The target is a phage protein from Erwinia tracheiphila.

Target sequence, possibly a single domain of the protein: MPAKLLMKEILQVTPDSKAELVIWEVDPAVKTSNHKYKYRLAYIVSNTCVVRYDNEAGKGDHKHIGDTEVKTIFTTVQQLLKDFWTDVKIFQR

Starting antibody Fv, numbered sequentially along each chain: VH: QVQLVESGGGLIQPGGSLRLSCAVSGFSLSLTFMTWVRQAPGKGLEWVSVIWTDGNTNYADSVVGRFTISRDNSKNTLYLQMNSLRAEDTAVYYCASSPPRPSGSLHFFYWGQGTLVTVSS VL: DIQMTQSPSTLSASVGDRVTITCRASQSTDTKLAWYQQKPGKAPKLLIYDDSILRSGVPSRFSGSGSGTEFTLTISSLQPDDFATYYCQQDDSSYRVTFGQGTKVDIK

Here is the predicted structure of the unmutated complex.
């Protein structure tokens, strides 16, 4: 199945933190997520991932905030990115 | 690897039209803010136009009503339609990209090599 | 629109000098400032974004500071590769983009 890279970014957010963003469009669709996107978005503070959005490990769309895992609802890639950055901003207080 | 490649520049008479293209590879342009910036020979950088991830647009006062920014997401290509060209539109035209970030600021991480537009009789 | 005024417009300095370029905005916005380097015949290159964050791959001798209406780019020890023109840039709440007029740095 051909995969199309939509985003691959590493963005410094503070001197001690960064975001790593990888998003693919895949065909056929990801079975556990019922849509055509495969992603991993991670916010890392001093080598510890504190926010993560992904649908890779067969668990469907979900996020991790610290030690808490929560299922998410996918709508668009744009909304996914907005939700990720919203959680990152909360973590930056 | 990210690449932005502008094309469509050339010599045109005042009052003429040109359409610039920016072919994007390495990311989906629909997920970033896409921009045109121009630079007249020997002069500084001047912002021309932006298209947001949701498709909204804005323009510099010097080009509003004459230039139209657009994109084709299926071809991953940005466009600038330039009409009613004037001598002061002579410049190298760059496309550039700003990934969305928590600051909300437009800061251009990726730039093309530019394409020259010369408006002369 | 925000107007961005850089000073100085040109400067000459020796290798090893500390160089400071100032950018003043006509009004404060909620947005952050960026600094770009441009060499003749090349596209601009982002050095500093969000006021003070160094772009990956940019040498640590570059730093940005300031807030509100006054911002500074500093090169702690000027190198031959730093001969270039530098631009500050900001957008406003109407998402209109403004660049400073540029500062040309000549190496003596």
């Amino acid at each position: 199945m051909p995969a199309k890279l939509l985003m691959k970014e590493i963005l410094q957010v503070t001197p001690d933190s960064k975001a790593e963003l990888v998003i693919w469009e895949v065909d056929p669709a990801v079975k556990t997520s019922n849509h055509k996107y495969k992603y991993r978005l991670a916010y890392i503070v001093s080598n510890t991932c504190v926010v993560r959005y992904d649908n890779e490990a067969g668990k469907g769309d979900h996020k991790h905030i610290g030690d808490t895992e929560v299922k998410t609802i996918f709508t668009t890639v744009q909304q996914l990115l907005k939700d990720f950055w919203t959680d990152v901003k909360i973590f930056q207080r | 690897q990210v690449q932005l490649v502008e094309s469509g520049g050339g010599l045109i008479q005042p009052g003429g039209s040109l359409r610039l293209s920016c072919a994007v590879s390495g990311f989906s342009l629909s997920l970033t803010f896409m921009t045109w910036v121009r630079q007249a020979p020997g002069k500084g950088l001047e912002w021309v136009s932006v298209i947001w991830t949701d498709g909204n647009t804005n323009y510099a006062d010097s080009v509003v009503g004459r230039f139209t920014i657009s994109r084709d997401n299926s071809k991953n290509t940005l466009y600038l339609q330039m009409n009613s060209l004037r001598a002061e539109d002579t410049a190298v035209y760059y496309c550039a990209s700003s990934p969305p970030r928590p600051s909300g600021s437009l800061h251009f991480f990726y730039w093309g090599q530019g394409t020259l537009v010369t408006v002369s009789s | 629109d925000i107007q961005m005024t850089q000073s100085p417009s040109t400067l000459s300095a020796s290798v090893g000098d500390r160089v400071t370029i100032t950018c003043r905005a006509s009004q404060s916005t909620d947005t952050k400032l960026a600094w770009y380097q441009q060499k003749p015949g090349k596209a601009p290159k982002l050095l500093i974004y969000d006021d003070s964050i160094l772009r990956s791959g940019v040498p640590s001798r570059f730093s940005g500071s300031g807030s509100g209406t006054e911002f500074t780019l500093t090169i702690s020890s000027l190198q031959p590769d730093d001969f270039a023109t530098y631009y500050c840039q900001q957008d406003d709440s109407s998402y209109r983009v403004t660049f400073g007029q540029g500062t040309k740095v000549d190496i003596k």

All structures and binding outcomes described here are computed predictions, not measurements.

The first variant combines heavy-chain L31V in CDR-H1 with heavy-chain P102S in CDR-H3. In the starting design, which is the initial reference, the leucine rests against target L6, M7, V77 and Q78, while the proline lies on target W85 and K89 and hydrogen-bonds to K89 through its backbone. Computed binding goes down sharply. The variant cannot be placed reliably on the target, so its contacts are unknown. Both mutations remove nonpolar surface and serine may also loosen the loop, but their effects cannot be separated.

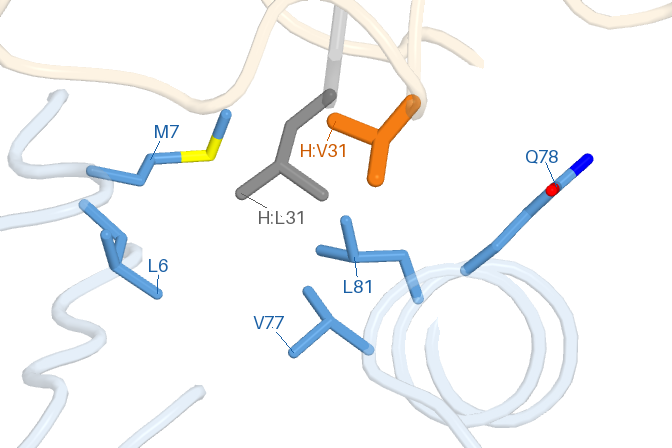
Heavy-chain L31V, with the old side chain in gray, the new one in orange, and target L6, M7, V77, Q78 and L81 in blue. The close-ups each come from a single predicted structure, whose polar contacts are dashed; the text follows the consensus of the predictions, so the two can differ.

Heavy-chain P100E replaces a CDR-H3 proline that only grazes target W85. Computed binding goes up, and this variant becomes the reference. The glutamate makes just marginal contact with target L11 and W85, which does not explain the gain. Removing the proline ring may let the loop settle into a more suitable shape.

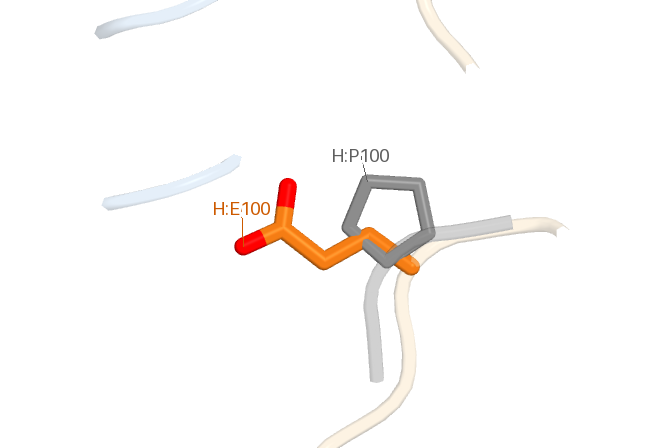
Heavy-chain P100E, with no target residue near enough to be drawn.

In CDR-H1, heavy-chain F27W enlarges a phenylalanine that brushes target L5 and L6. Computed binding goes down, so the phenylalanine stays. The tryptophan sits against target M7 and E9, further along the sequence. Although this contact is closer, fitting the larger ring may disturb the neighboring loop residues that hold target L6.

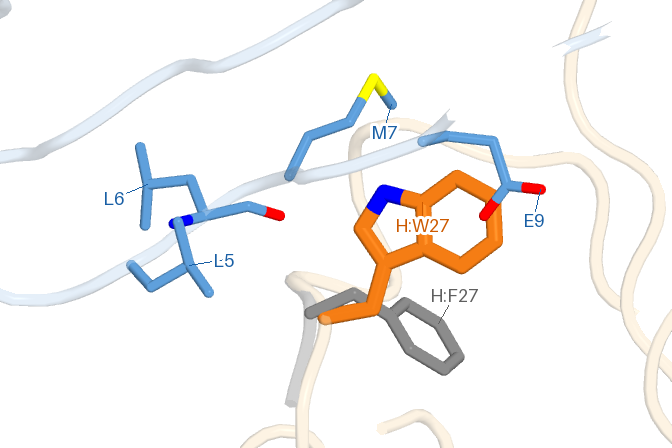
Heavy-chain F27W beside target L5, L6, M7 and E9.

The next variant pairs heavy-chain P102Y with light-chain R55H. The proline lies on target W85 and K89, whereas the arginine, in CDR-L2, has no stable contact with the target. Computed binding goes down a long way, and neither mutation is kept. No dependable bound structure emerges. The target helix may suit a compact, rigid proline better than a bulky tyrosine, though the light-chain mutation could also contribute.

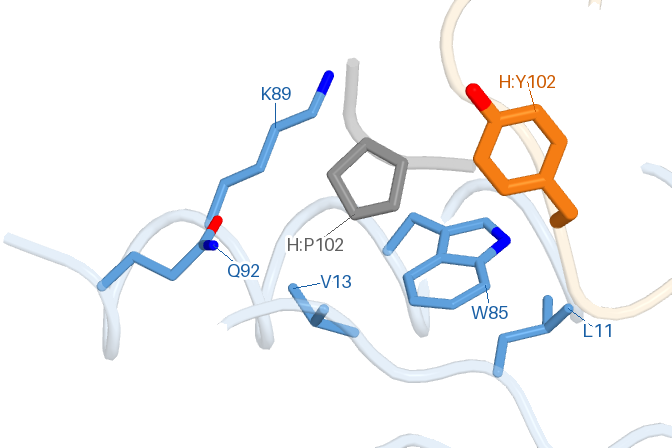
Heavy-chain P102Y laid onto the earlier design's pose, with target L11, V13, W85, K89 and Q92.

Heavy-chain F109W changes a CDR-H3 phenylalanine that presses on target L11. This single mutation sends computed binding steeply down, and the reference stands. The modelled complex is too uncertain to show what the tryptophan touches. A plausible reading is that the space beside target L11 fits a phenyl ring but not the larger indole.

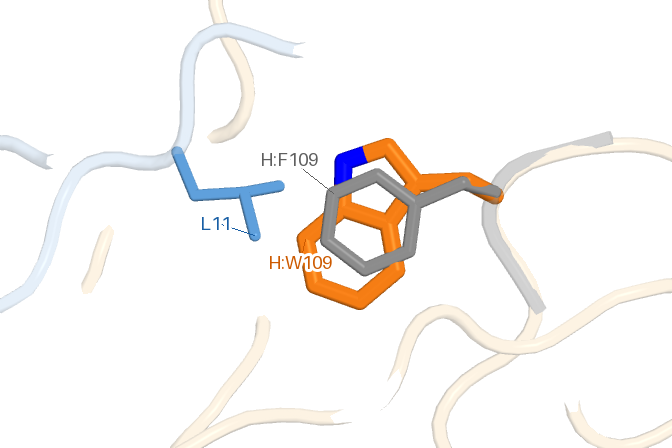
Heavy-chain F109W next to target L11.

Heavy-chain F33L in CDR-H1 and heavy-chain W52D in CDR-H2 replace aromatic residues that have no consistent contact with the target. Computed binding goes up, and both join heavy-chain P100E in the reference. Neither new residue steadily touches the target, but nearby heavy-chain D54 gains a salt bridge with target K82. Smaller side chains may let CDR-H2 approach that lysine, and the added negative charge may help attract it. The gain belongs to the pair, since neither is tested alone.

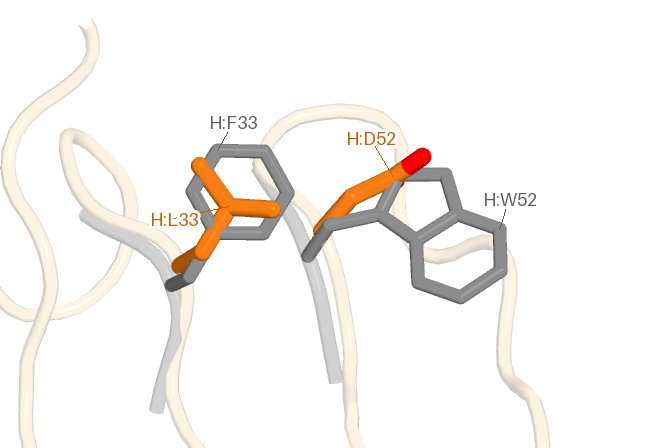
Heavy-chain F33L and W52D, with no target residue within drawing range.

Heavy-chain S28E and L31I both fall in CDR-H1. The serine lies against target L6 and shares a backbone-to-backbone hydrogen bond with it, while the leucine contacts target L6, M7, V77, Q78 and L81. Computed binding goes down markedly, and the pair is dropped. The glutamate preserves the serine's contacts and adds a salt bridge to target K4, while the isoleucine loses target L6 and keeps the rest. A side chain branched close to the backbone may fit this patch poorly, as the earlier valine variant also suggests, but neither variant isolates that position.

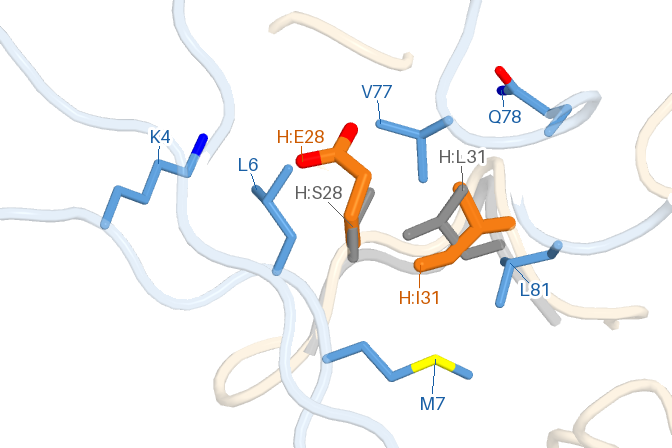
Heavy-chain S28E and L31I among target K4, L6, M7, V77, Q78 and L81.

Light-chain Y49F removes the hydroxyl from a framework tyrosine that leans on target Q12 and hydrogen-bonds to its backbone. Computed binding goes sharply down, so the tyrosine is retained. The phenylalanine still leans on target Q12, but the hydrogen bond is gone, and light-chain I53 loses its contact with target V13. The hydroxyl probably helps hold the light chain in position along this strand.

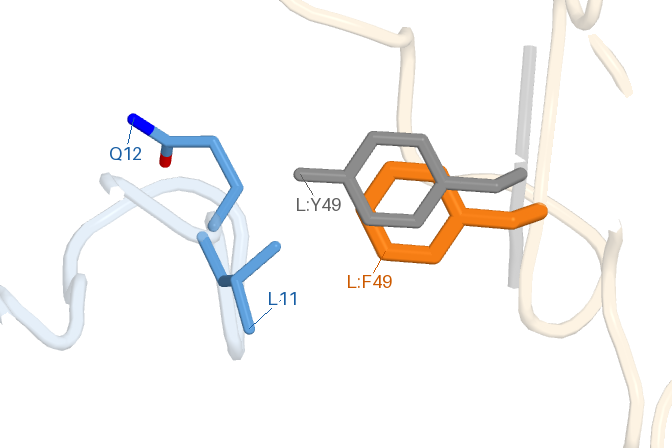
Light-chain Y49F with target L11 and Q12.

Heavy-chain P99F replaces a CDR-H3 proline resting on target L11. With this mutation computed binding goes up, and it is carried into the reference. The phenylalanine keeps target L11 and also reaches M7 and E9. Its larger ring likely covers more of the nonpolar surface offered by the methionine, the leucine and the carbon stem of the glutamate.

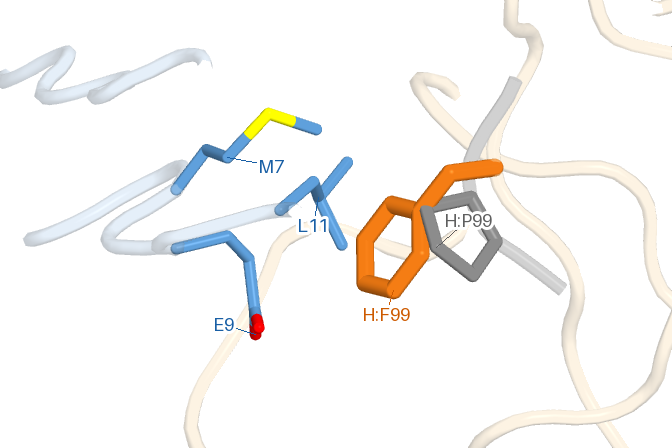
Heavy-chain P99F alongside target M7, E9 and L11.

Heavy-chain T32V swaps a hydroxyl for a methyl group on a CDR-H1 residue that skims target M7. Computed binding is essentially unchanged, and the reference keeps its threonine. The valine touches target M7 just as lightly, while light-chain I53 picks up a contact with target T14. The mutated position seems too peripheral for this change in polarity to matter.

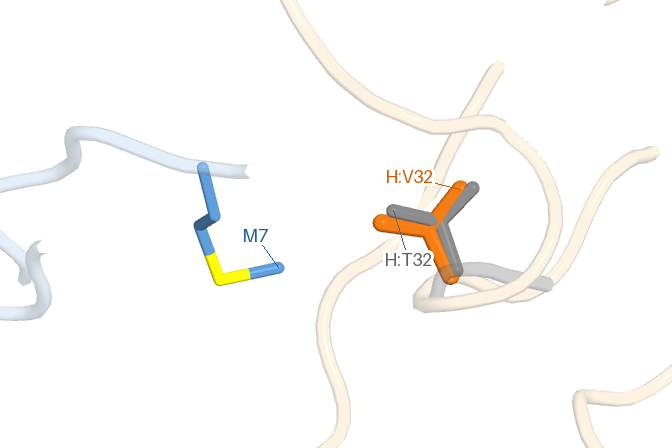
Heavy-chain T32V near target M7.

Another variant joins heavy-chain S28M to heavy-chain F109V. The serine contacts target L6 and bonds to its backbone, and the phenylalanine covers target L11. Computed binding goes down by a wide margin, and both mutations are set aside. The methionine maintains the serine's interactions, but the valine has no lasting target contact. Elsewhere, heavy-chain S30 gains a hydrogen bond to target Q78, heavy-chain R101 gains one to the backbone of target Q12, and light-chain Y49 settles against that glutamine, while light-chain I53 leaves target V13. Lost packing on target L11 is the likeliest cause, although the methionine cannot be ruled out.

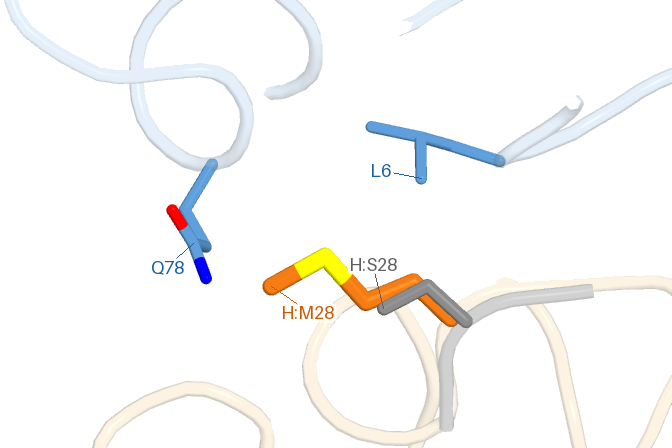
Heavy-chain S28M with target L6 and Q78.

Heavy-chain F99Y adds a hydroxyl to the ring lying across target M7, E9 and L11. Computed binding goes down, leaving phenylalanine in the reference. The tyrosine keeps those contacts and forms a hydrogen bond to target E9, but heavy-chain Y110 no longer packs against that glutamate. The new bond may not repay the disturbed packing and the cost of taking a hydroxyl out of water.

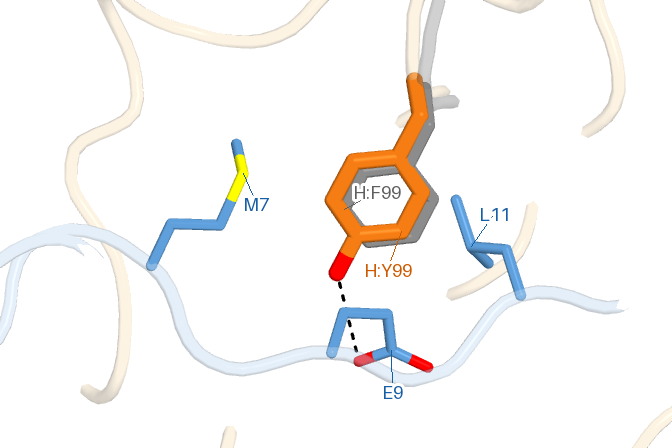
Heavy-chain F99Y beside target M7, E9 and L11.

Light-chain K32R in CDR-L1 and light-chain D91S in CDR-L3 alter residues with no persistent target contact. Computed binding holds about level, and the pair is not adopted. The new residues do not engage the target either. Heavy-chain T53 gains a hydrogen bond and heavy-chain E100 a salt bridge, both with target K82, but such polar contacts may add little when water competes for them.

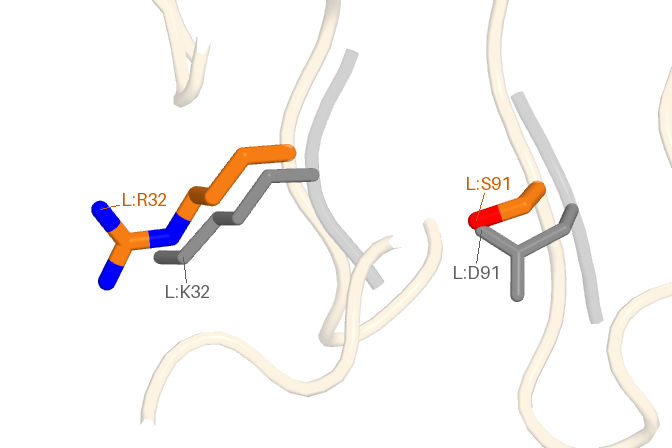
Light-chain K32R and D91S, with no target residue close enough to show.

Light-chain K32R is then tried alone, again replacing a lysine with no steady hold on the target. Computed binding stays about the same, and the reference is retained. The arginine also makes no stable contact, so a neutral result seems reasonable for a swap that preserves charge.

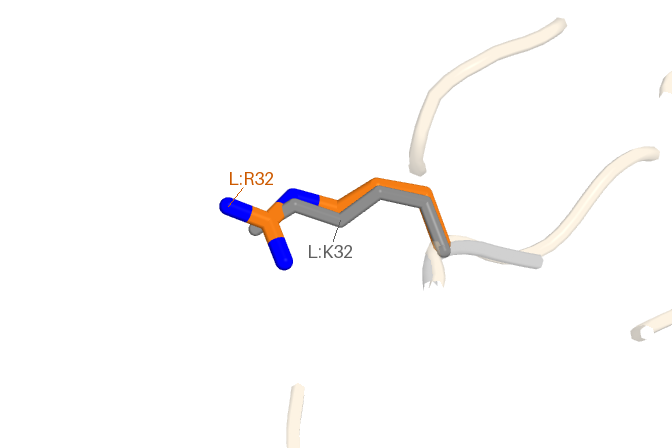
Light-chain K32R, with no target residue near enough to appear.

Heavy-chain T32V and light-chain K32R are combined, changing the threonine that skims target M7 and the lysine outside the interface. Computed binding shows no clear change, and neither is carried forward. The valine only brushes target M7 and the arginine finds no regular partner on the target. These individually neutral mutations appear to gain nothing from each other.

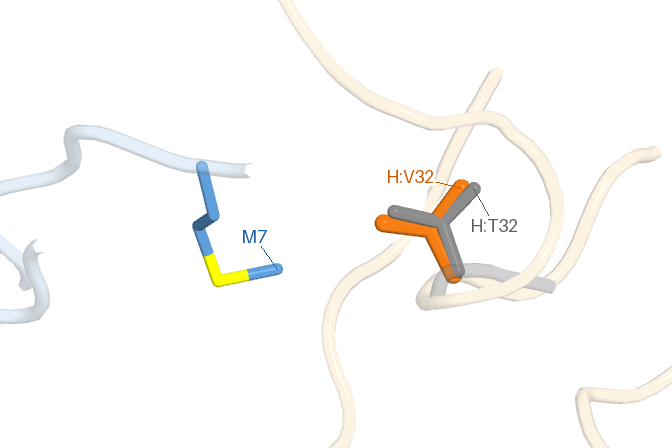
Heavy-chain T32V shown with target M7.

Light-chain Y49L puts an aliphatic side chain in place of the tyrosine that hydrogen-bonds to the backbone of target Q12. Computed binding goes down, and the tyrosine stays. The leucine hardly reaches target Q12, and light-chain I53 shifts from target V13 to T14. As with phenylalanine, the missing hydrogen bond probably matters, though the contacts do not clearly explain why leucine costs less.

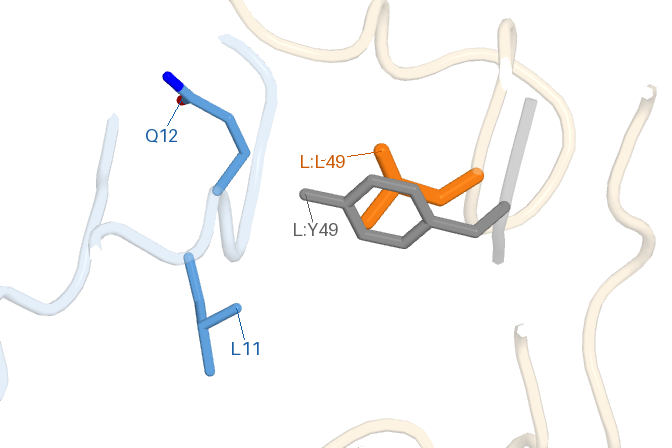
Light-chain Y49L next to target L11 and Q12.

The best design overall carries heavy-chain F33L, W52D, P99F and P100E with an unchanged light chain. Its computed binding is far above that of the start, and its interface is predicted with confidence.

Final sequence: VH: QVQLVESGGGLIQPGGSLRLSCAVSGFSLSLTLMTWVRQAPGKGLEWVSVIDTDGNTNYADSVVGRFTISRDNSKNTLYLQMNSLRAEDTAVYYCASSFERPSGSLHFFYWGQGTLVTVSS VL: DIQMTQSPSTLSASVGDRVTITCRASQSTDTKLAWYQQKPGKAPKLLIYDDSILRSGVPSRFSGSGSGTEFTLTISSLQPDDFATYYCQQDDSSYRVTFGQGTKVDIK

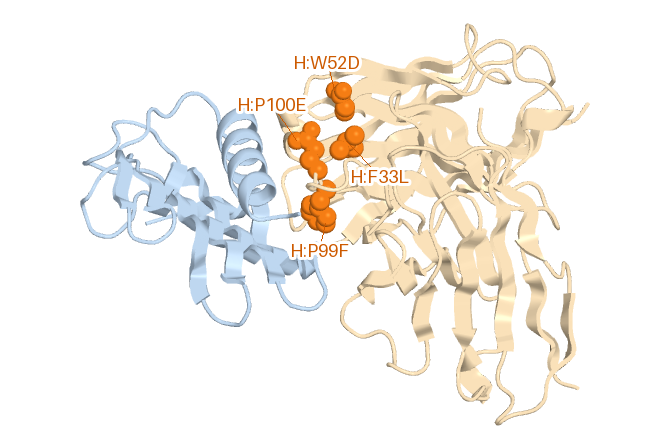
The whole final complex, with the target in pale blue, the binder in pale orange and the side chains that differ from the start as orange spheres.

The predictions favor a binder that covers the target's strand residues L6, M7 and L11 with closely fitted nonpolar side chains. That means leucine at heavy-chain 31, which also reaches the target helix at V77, Q78 and L81, and phenylalanine at heavy-chain 99 and 109. Heavy-chain P102 covers target W85 and K89, and light-chain I53 covers target Q12 and V13.

Around this packing, the favored polar contacts are the backbone bond from heavy-chain S28 to target L6, hydrogen bonds from heavy-chain Y110 to target E9 and from light-chain Y49 to the target Q12 backbone, and a salt bridge from heavy-chain D54 to target K82. That bridge appears with the smaller heavy-chain pair L33 and D52. Glutamate is preferred over proline at heavy-chain 100, where its backbone hydrogen-bonds to target W85 in the final model.

The predictions argue against tryptophan at heavy-chain 27 or 109, tyrosine at heavy-chain 99, and losing the hydroxyl at light-chain 49. Valine or isoleucine at heavy-chain 31, valine at heavy-chain 109 and replacing heavy-chain S28 or P102 also look unfavorable, though that evidence comes only from paired mutations. In these variants, an added hydrogen bond or salt bridge does not rescue computed binding when existing packing is lost.